# Nanobody mutations against a Campylobacter concisus beta-lactamase

Target sequence: MLQPSELVSRAKEYEKASKLYFKACKLDFADACNNLASLYDDALGVEKDDEVAFRYYNKACRLDSASGCKHLAYFYYHGIGTKKDKKLSKKELNKACKLGLKEACEIVRDFH

Starting nanobody, numbered sequentially rather than by an antibody scheme: EVQLVESGGGLVQAGGSLRLSCVASGITGRNGERAWYRQPPGNERDWVATIFRTWTGYADSVKGRFTVSRDNAKNTLYLQMNSLEPEDTATYYCWDKRLQIWGQGTLVTVSS

The two are predicted to dock like this:
């Protein structure tokens, strides 16, 4: 379990990271968009915001981040930050597979 | 600084079972992706299993025999390995996608 001073230090690190990821995502670096989304998704350095996370995962996926596509698929599957849509979920998960994520290919094969 | 520490490896007879653990020391978030890889002696590191929120994926060689799971409260990833075969002999590594860090590895030796 982290000490209170370590928790504050970690929160400041994530907040600083979010600002850097925001700038890089504006420059269309796919991984930055994905990482920014994950901070909103997990409330790391920013307040949790599933709609913001959805938007940045979507941008990451449009920029061919395989991880972004996988996260986007999960959000569609469960209706997190967006309307539930299993057809779009499968579509984006297939894109993650084609972009090289082996686990995405396996998950798509067993898609329910 | 976040570290991943694997444990639970050892020598086991073919047909036996082992449960591997991977504990993260620090804040890693709850919604991210963790995976198990293994490196047989003299070979490349191979993907074994991934857990991504509630979705899991397995390499064909371990599907049906291995189960990956996660306890977020303990910040721990597990790999339950059943029906072990000599071909499962390897150093098993834990991987965190967000942080792009590996654990130190835990050796599993399966004798006939």
């Amino acid at each position: 379990m982290l000490q209170p001073s370590e928790l504050v230090s970690r929160a400041k690190e994530y907040e600083k990271a979010s600002k850097l990821y925001f700038k890089a995502c504006k420059l269309d670096f796919a991984d930055a968009c994905n990482n920014l989304a994950s901070l909103y998704d997990d409330a790391l350095g920013v307040e949790k915001d599933d709609e913001v996370a959805f938007r940045y995962y979507n941008k990451a996926c449009r920029l061919d981040s395989a991880s972004g596509c996988k996260h986007l698929a999960y959000f569609y599957y469960h209706g997190i930050g967006t309307k539930k849509d299993k057809k779009l979920s499968k579509k984006e998960l297939n894109k993650a597979c084609k972009l090289g994520l082996k686990e995405a290919c396996e998950i798509v094969r067993d898609f329910h | 600084e976040v570290q991943l520490v694997e444990s639970g490896g050892g020598l086991v007879q073919a047909g036996g079972s082992l449960r591997l653990s991977c504990v993260a020391s620090g804040i890693t978030g709850r919604n991210g992706e963790r995976a198990w890889y293994r490196q047989p002696p003299g070979n490349e590191r191979d993907w074994v299993a991934t857990i991504f929120r509630t979705w899991t994926g397995y390499a064909d060689s371990v599907k049906g025999r291995f189960t990956v799971s996660r306890d977020n409260a303990k910040n721990t990833l597990y790999l339950q390995m059943n029906s072990l075969e000599p071909e499962d002999t390897a150093t098993y590594y834990c991987w965190d996608k967000r942080l792009q860090i590996w654990g130190q590895g835990t050796l599993v030796t399966v004798s006939s």

All structures and binding effects here are model predictions, with no experiment behind them.

## Glu33→Asp

Glu33→Asp in CDR1 is predicted to bind better than the starting nanobody. The shorter side chain keeps the salt bridge to target Lys70 and adds a hydrogen bond to His71, a likely source of the gain, although it remains near the like-charged Glu103. This mutant becomes the current lead.

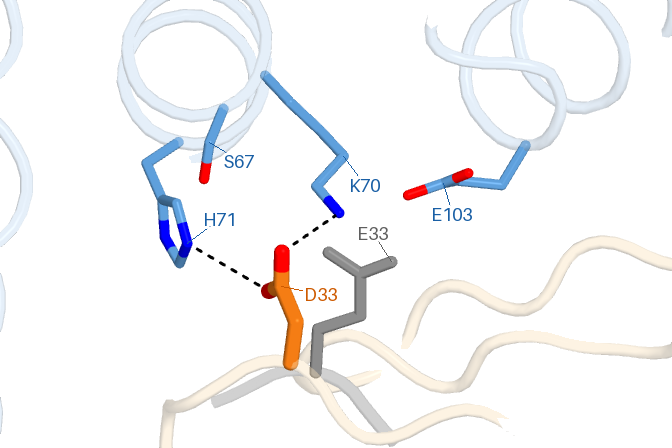
Glu33→Asp beside target Lys70, His71 and Glu103, with the old side chain gray, the new one orange and target residues blue. Only one of the repeated predictions is pictured each time, with dashes for its possible hydrogen bonds; the text counts only contacts that most of the models share.

## Phe52→Tyr

Phe52→Tyr in CDR2 gives a large predicted gain and is carried forward. Both rings lie against target Lys70, His71 and Tyr74, and the added hydroxyl shows no hydrogen bond in this model. Binder Trp55 now also reaches Lys70, but these contacts do not explain so large an effect.

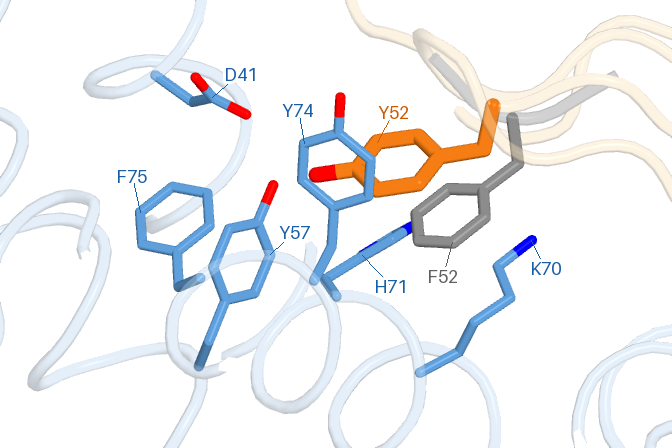
Phe52→Tyr with target Asp41, Lys70, His71 and Tyr74.

## Arg53→His

With Arg53→His in CDR2, predicted affinity falls sharply. Histidine still rests on target Tyr74 but, shorter and mostly neutral, loses the salt bridge to Asp41. That bridge probably outweighs any repulsion between arginine and target Lys48. Binder Ile27 also loses its hold on target Tyr14. Arg53 stays.

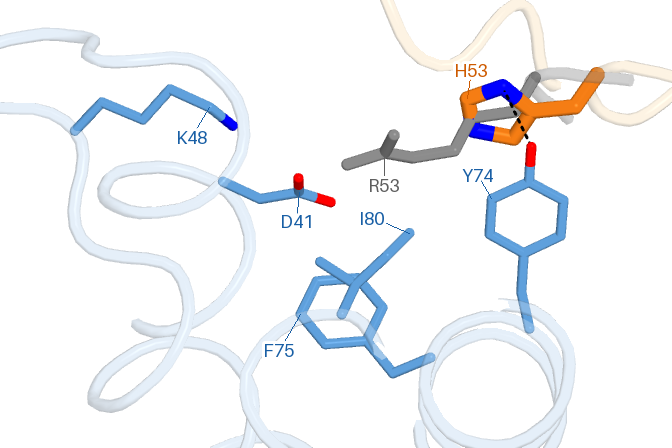
Arg53→His with target Asp41, Lys48 and Tyr74.

## Leu99→Asn

Leu99→Asn in CDR3 leaves predicted binding about level. Either side chain only grazes target Tyr14, so trading a hydrophobic group for a polar one seems to matter little. The current lead keeps leucine.

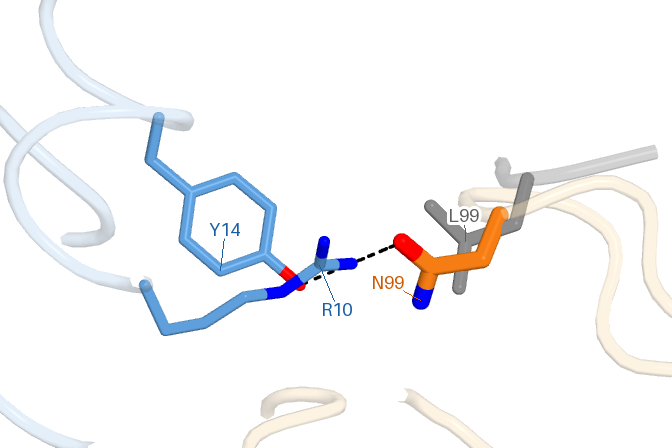
Leu99→Asn near target Arg10 and Tyr14.

## Thr50→Gly

Thr50→Gly in CDR2 makes no clear difference to predicted affinity. Removing the side chain gives up most of the contact with target Glu103. Other changes may cancel out: binder Tyr52, for example, leaves target Lys70 but gains a hydrogen bond to Asp41. Thr50 is retained.

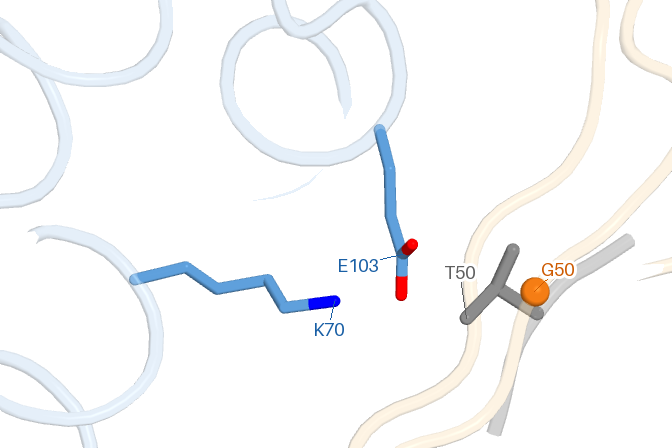
Thr50→Gly near target Lys70 and Glu103.

## Tyr52→Gln

Tyr52→Gln is predicted to bind far worse than the current lead. Glutamine still lies against target Lys70, His71 and Tyr74, and even hydrogen-bonds to His71. A flexible amide presumably cannot replace the broad, rigid face of an aromatic ring here, and tyrosine stays.

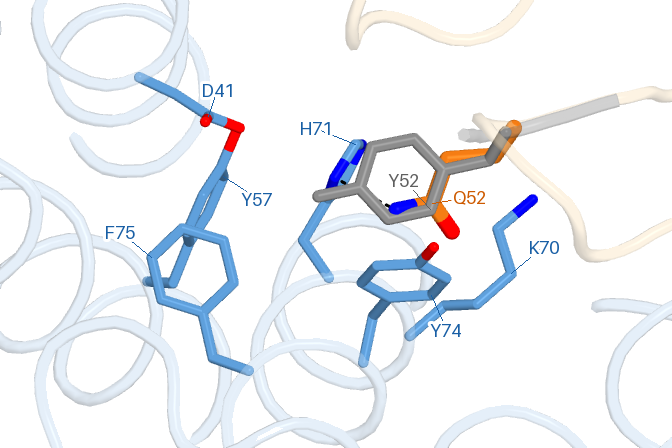
Tyr52→Gln among target Lys70, His71 and Tyr74.

## Arg53→Ser

Arg53→Ser brings a large predicted loss and is dropped. Serine touches and hydrogen-bonds to target Tyr74, while binder Gly32 and Tyr52 gain hydrogen bonds to target Asp42 and Asp41, respectively. As with histidine, though, the Asp41 salt bridge is gone, which suggests that this position needs a long, positive side chain.

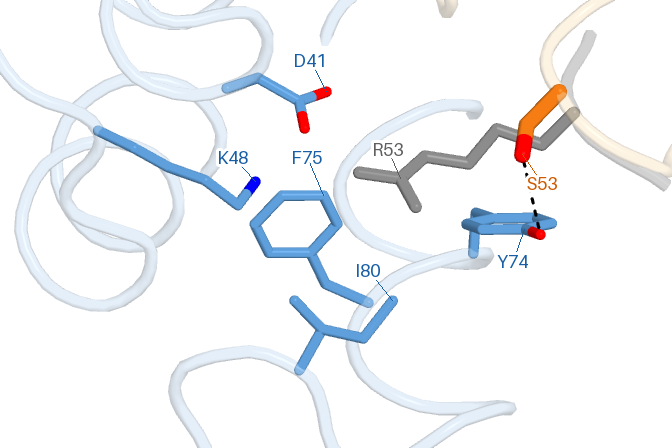
Arg53→Ser with target Asp41, Lys48 and Tyr74.

## Arg98→Leu

Predicted affinity rises with Arg98→Leu in CDR3. Arginine hydrogen-bonded to target Ser38, lay against Leu44 and formed a salt bridge with Asp42; leucine simply nestles against Asn35. Meanwhile, the binder's Gly32 backbone gains a hydrogen bond to target Asp42, and Tyr52 gains one to Asp41. Leucine may let neighboring loops settle against this acidic pair, though both bonds also appeared with Ser53 and are no guarantee of a gain. The current lead now carries Asp33, Tyr52 and Leu98.

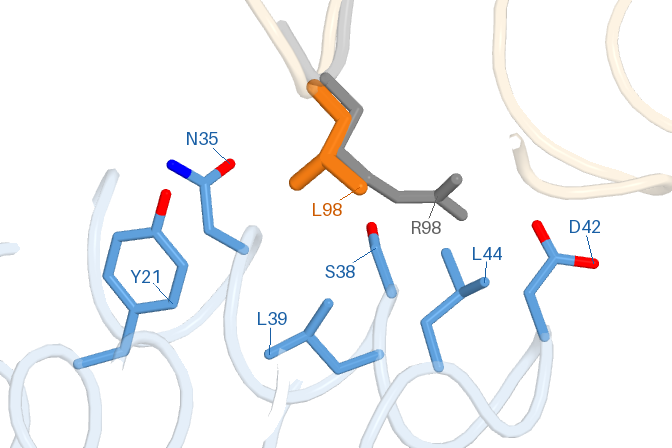
Arg98→Leu with target Asn35, Ser38, Asp42 and Leu44.

## Tyr52→Ala

Tyr52→Ala is predicted to bind worse. The methyl group only brushes target Lys70 and His71, losing both the Tyr74 contact and the hydrogen bond to Asp41. Together with the glutamine mutant, this points to the value of a ring here. Tyr52 remains.

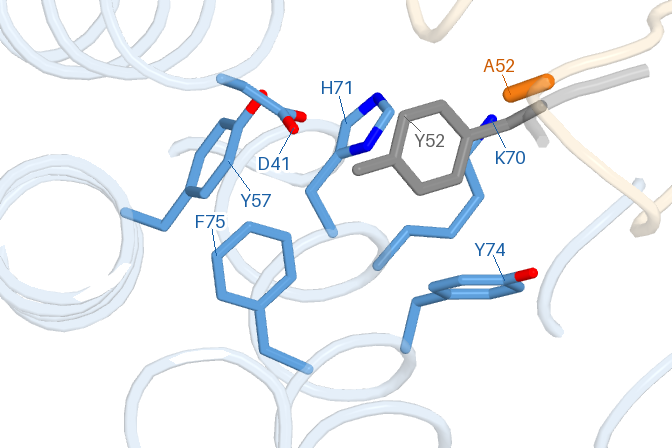
Tyr52→Ala with target Asp41, Lys70, His71 and Tyr74.

## Gly57→Asp

Gly57→Asp in CDR2 causes a steep predicted loss. Glycine sat lightly beside target Glu103, Glu106 and Ile107, whereas aspartate presses against both glutamates, its charge close to that of Glu106. The binder shifts, and its Ile27, Asp33 and Trp47 each lose a contact. Repulsion and added bulk are both plausible causes. Glycine is kept.

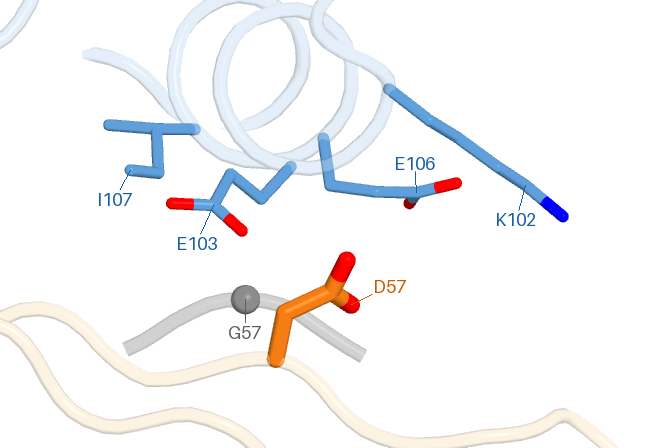
Gly57→Asp facing target Glu103, Glu106 and Ile107.

## Leu98→Tyr

For Leu98→Tyr, predicted affinity falls. The ring keeps leucine's contact with target Asn35 and extends to Tyr14, Tyr21 and Leu39. This wider contact does not account for the loss; perhaps the bulky, polar-tipped ring fits less comfortably. Leu98 stays in the current lead.

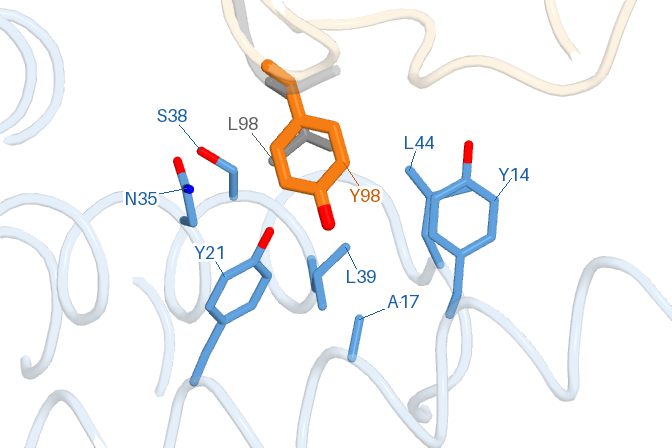
Leu98→Tyr among target Tyr14, Tyr21, Asn35 and Leu39.

## Thr54→Asp

Thr54→Asp in CDR2 is predicted to bind about as well as the current lead. Both residues hydrogen-bond to target Tyr74, and aspartate also rests against it. Either small polar group appears adequate, and the mutation is not adopted.

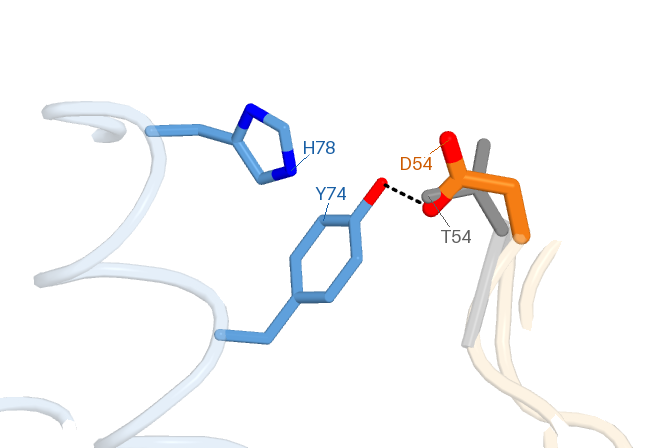
Thr54→Asp near target Tyr74 and His78.

## Asn31→His

Predicted binding holds steady with Asn31→His in CDR1. Histidine reproduces asparagine's hydrogen bonds to target Asp41 and Asp42, including those involving backbone atoms. Both side chains can donate hydrogen bonds, which probably makes them interchangeable beside these carboxylates. Asn31 is kept.

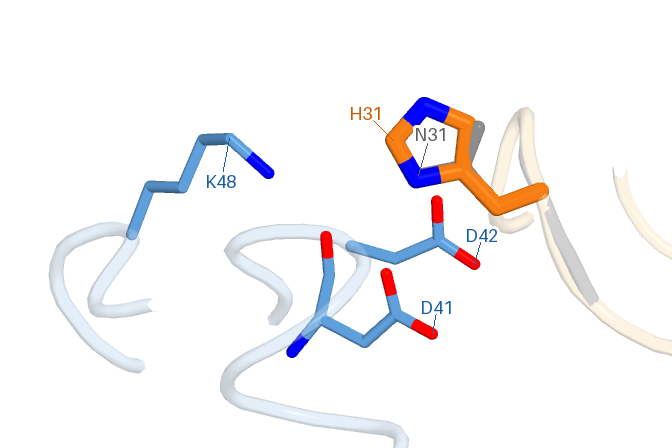
Asn31→His with target Asp41, Asp42 and Lys48.

## Leu98→Thr

Leu98→Thr results in a predicted loss. Threonine leaves target Asn35 for Ser38 and Leu39, and its backbone hydrogen-bonds to Tyr21. Farther away, the salt bridges from binder Asp60 to target Arg109 and from binder Lys63 to target Asp110 disappear, although new contacts form elsewhere. The smaller, polar residue may seat the nanobody differently, and leucine is retained.

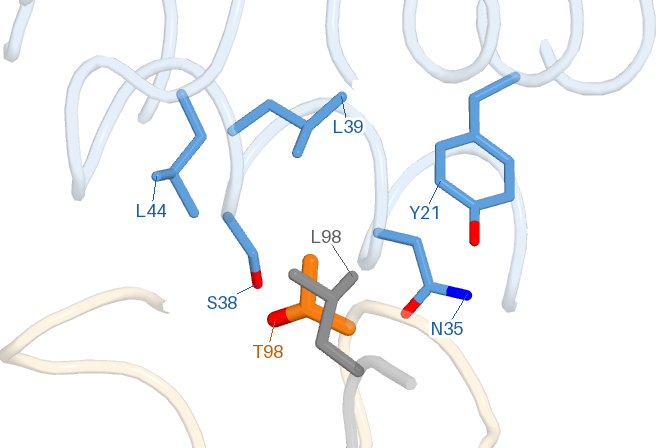
Leu98→Thr with target Tyr21, Asn35, Ser38 and Leu39.

## Asp33→Phe

Asp33→Phe is predicted to bind much worse and is set aside. The model cannot place this mutant reliably, so its contacts are unknown. Phenylalanine can supply neither aspartate's salt bridge to target Lys70 nor its hydrogen bond to His71, and may also be too large for this polar site.

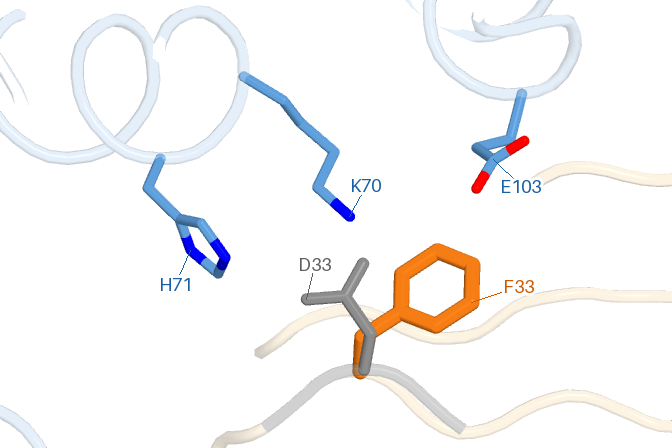
Asp33→Phe near target Lys70, His71 and Glu103.

## Ile27→Trp

Ile27→Trp in CDR1 yields no clear predicted gain or loss. Tryptophan exchanges contacts with target Leu2 and Leu7 for Ala11 and Leu44, keeping Arg10, Tyr14 and the backbone hydrogen bond to Tyr14. One hydrophobic fit seems as good as the other, and isoleucine stays.

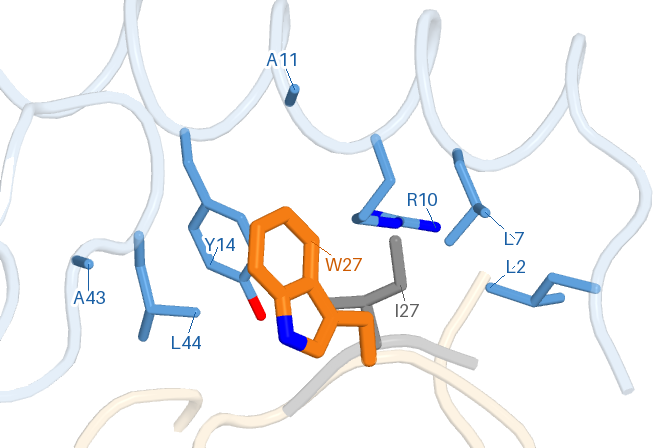
Ile27→Trp among target Leu2, Leu7, Arg10, Ala11, Tyr14 and Leu44.

## The final design

The best design overall is Glu33→Asp/Phe52→Tyr/Arg98→Leu. It is predicted to bind far better than the starting nanobody, and its interface is modelled with confidence.

Final sequence: EVQLVESGGGLVQAGGSLRLSCVASGITGRNGDRAWYRQPPGNERDWVATIYRTWTGYADSVKGRFTVSRDNAKNTLYLQMNSLEPEDTATYYCWDKLLQIWGQGTLVTVSS

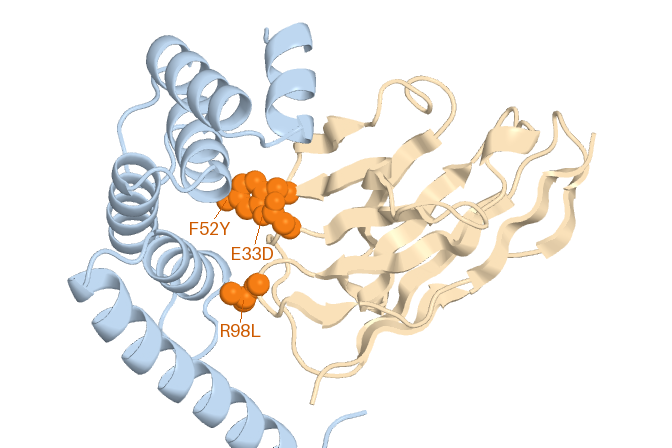
The final complex, with the target pale blue, the binder pale orange and the side chains that differ from the start shown as orange spheres.

## What this target wants from a binder

The predictions favor a nanobody that engages both the target's acidic Asp41 and Asp42 and the patch formed by Lys70, His71 and Tyr74. On the binder, that means a short acid at 33, an aromatic ring at 52, preferably tyrosine, and arginine at 53 to pair with target Asp41. Position 31 accepts asparagine or histidine as a hydrogen-bond donor. At 98, a medium-sized aliphatic leucine beside target Asn35 does better than arginine, tyrosine or threonine.

Binder Trp55 covers a largely hydrophobic target patch that includes Tyr74, Tyr77, Leu93 and Ile107. In the framework, Trp47 lies against target Lys102 and Glu103, Asp60 pairs with target Arg109, and Lys63 pairs with target Glu106 and Asp110. None of these binder residues was mutated, so their importance is inferred from contacts alone. Positions 27, 50, 54 and 99 each tolerate the one replacement tried.

The predictions argue against a bulky hydrophobe at 33, removing the ring at 52, giving up the positive charge at 53, and replacing Gly57 with an acid that faces the target's glutamates. An extra contact or hydrogen bond does not by itself raise predicted affinity.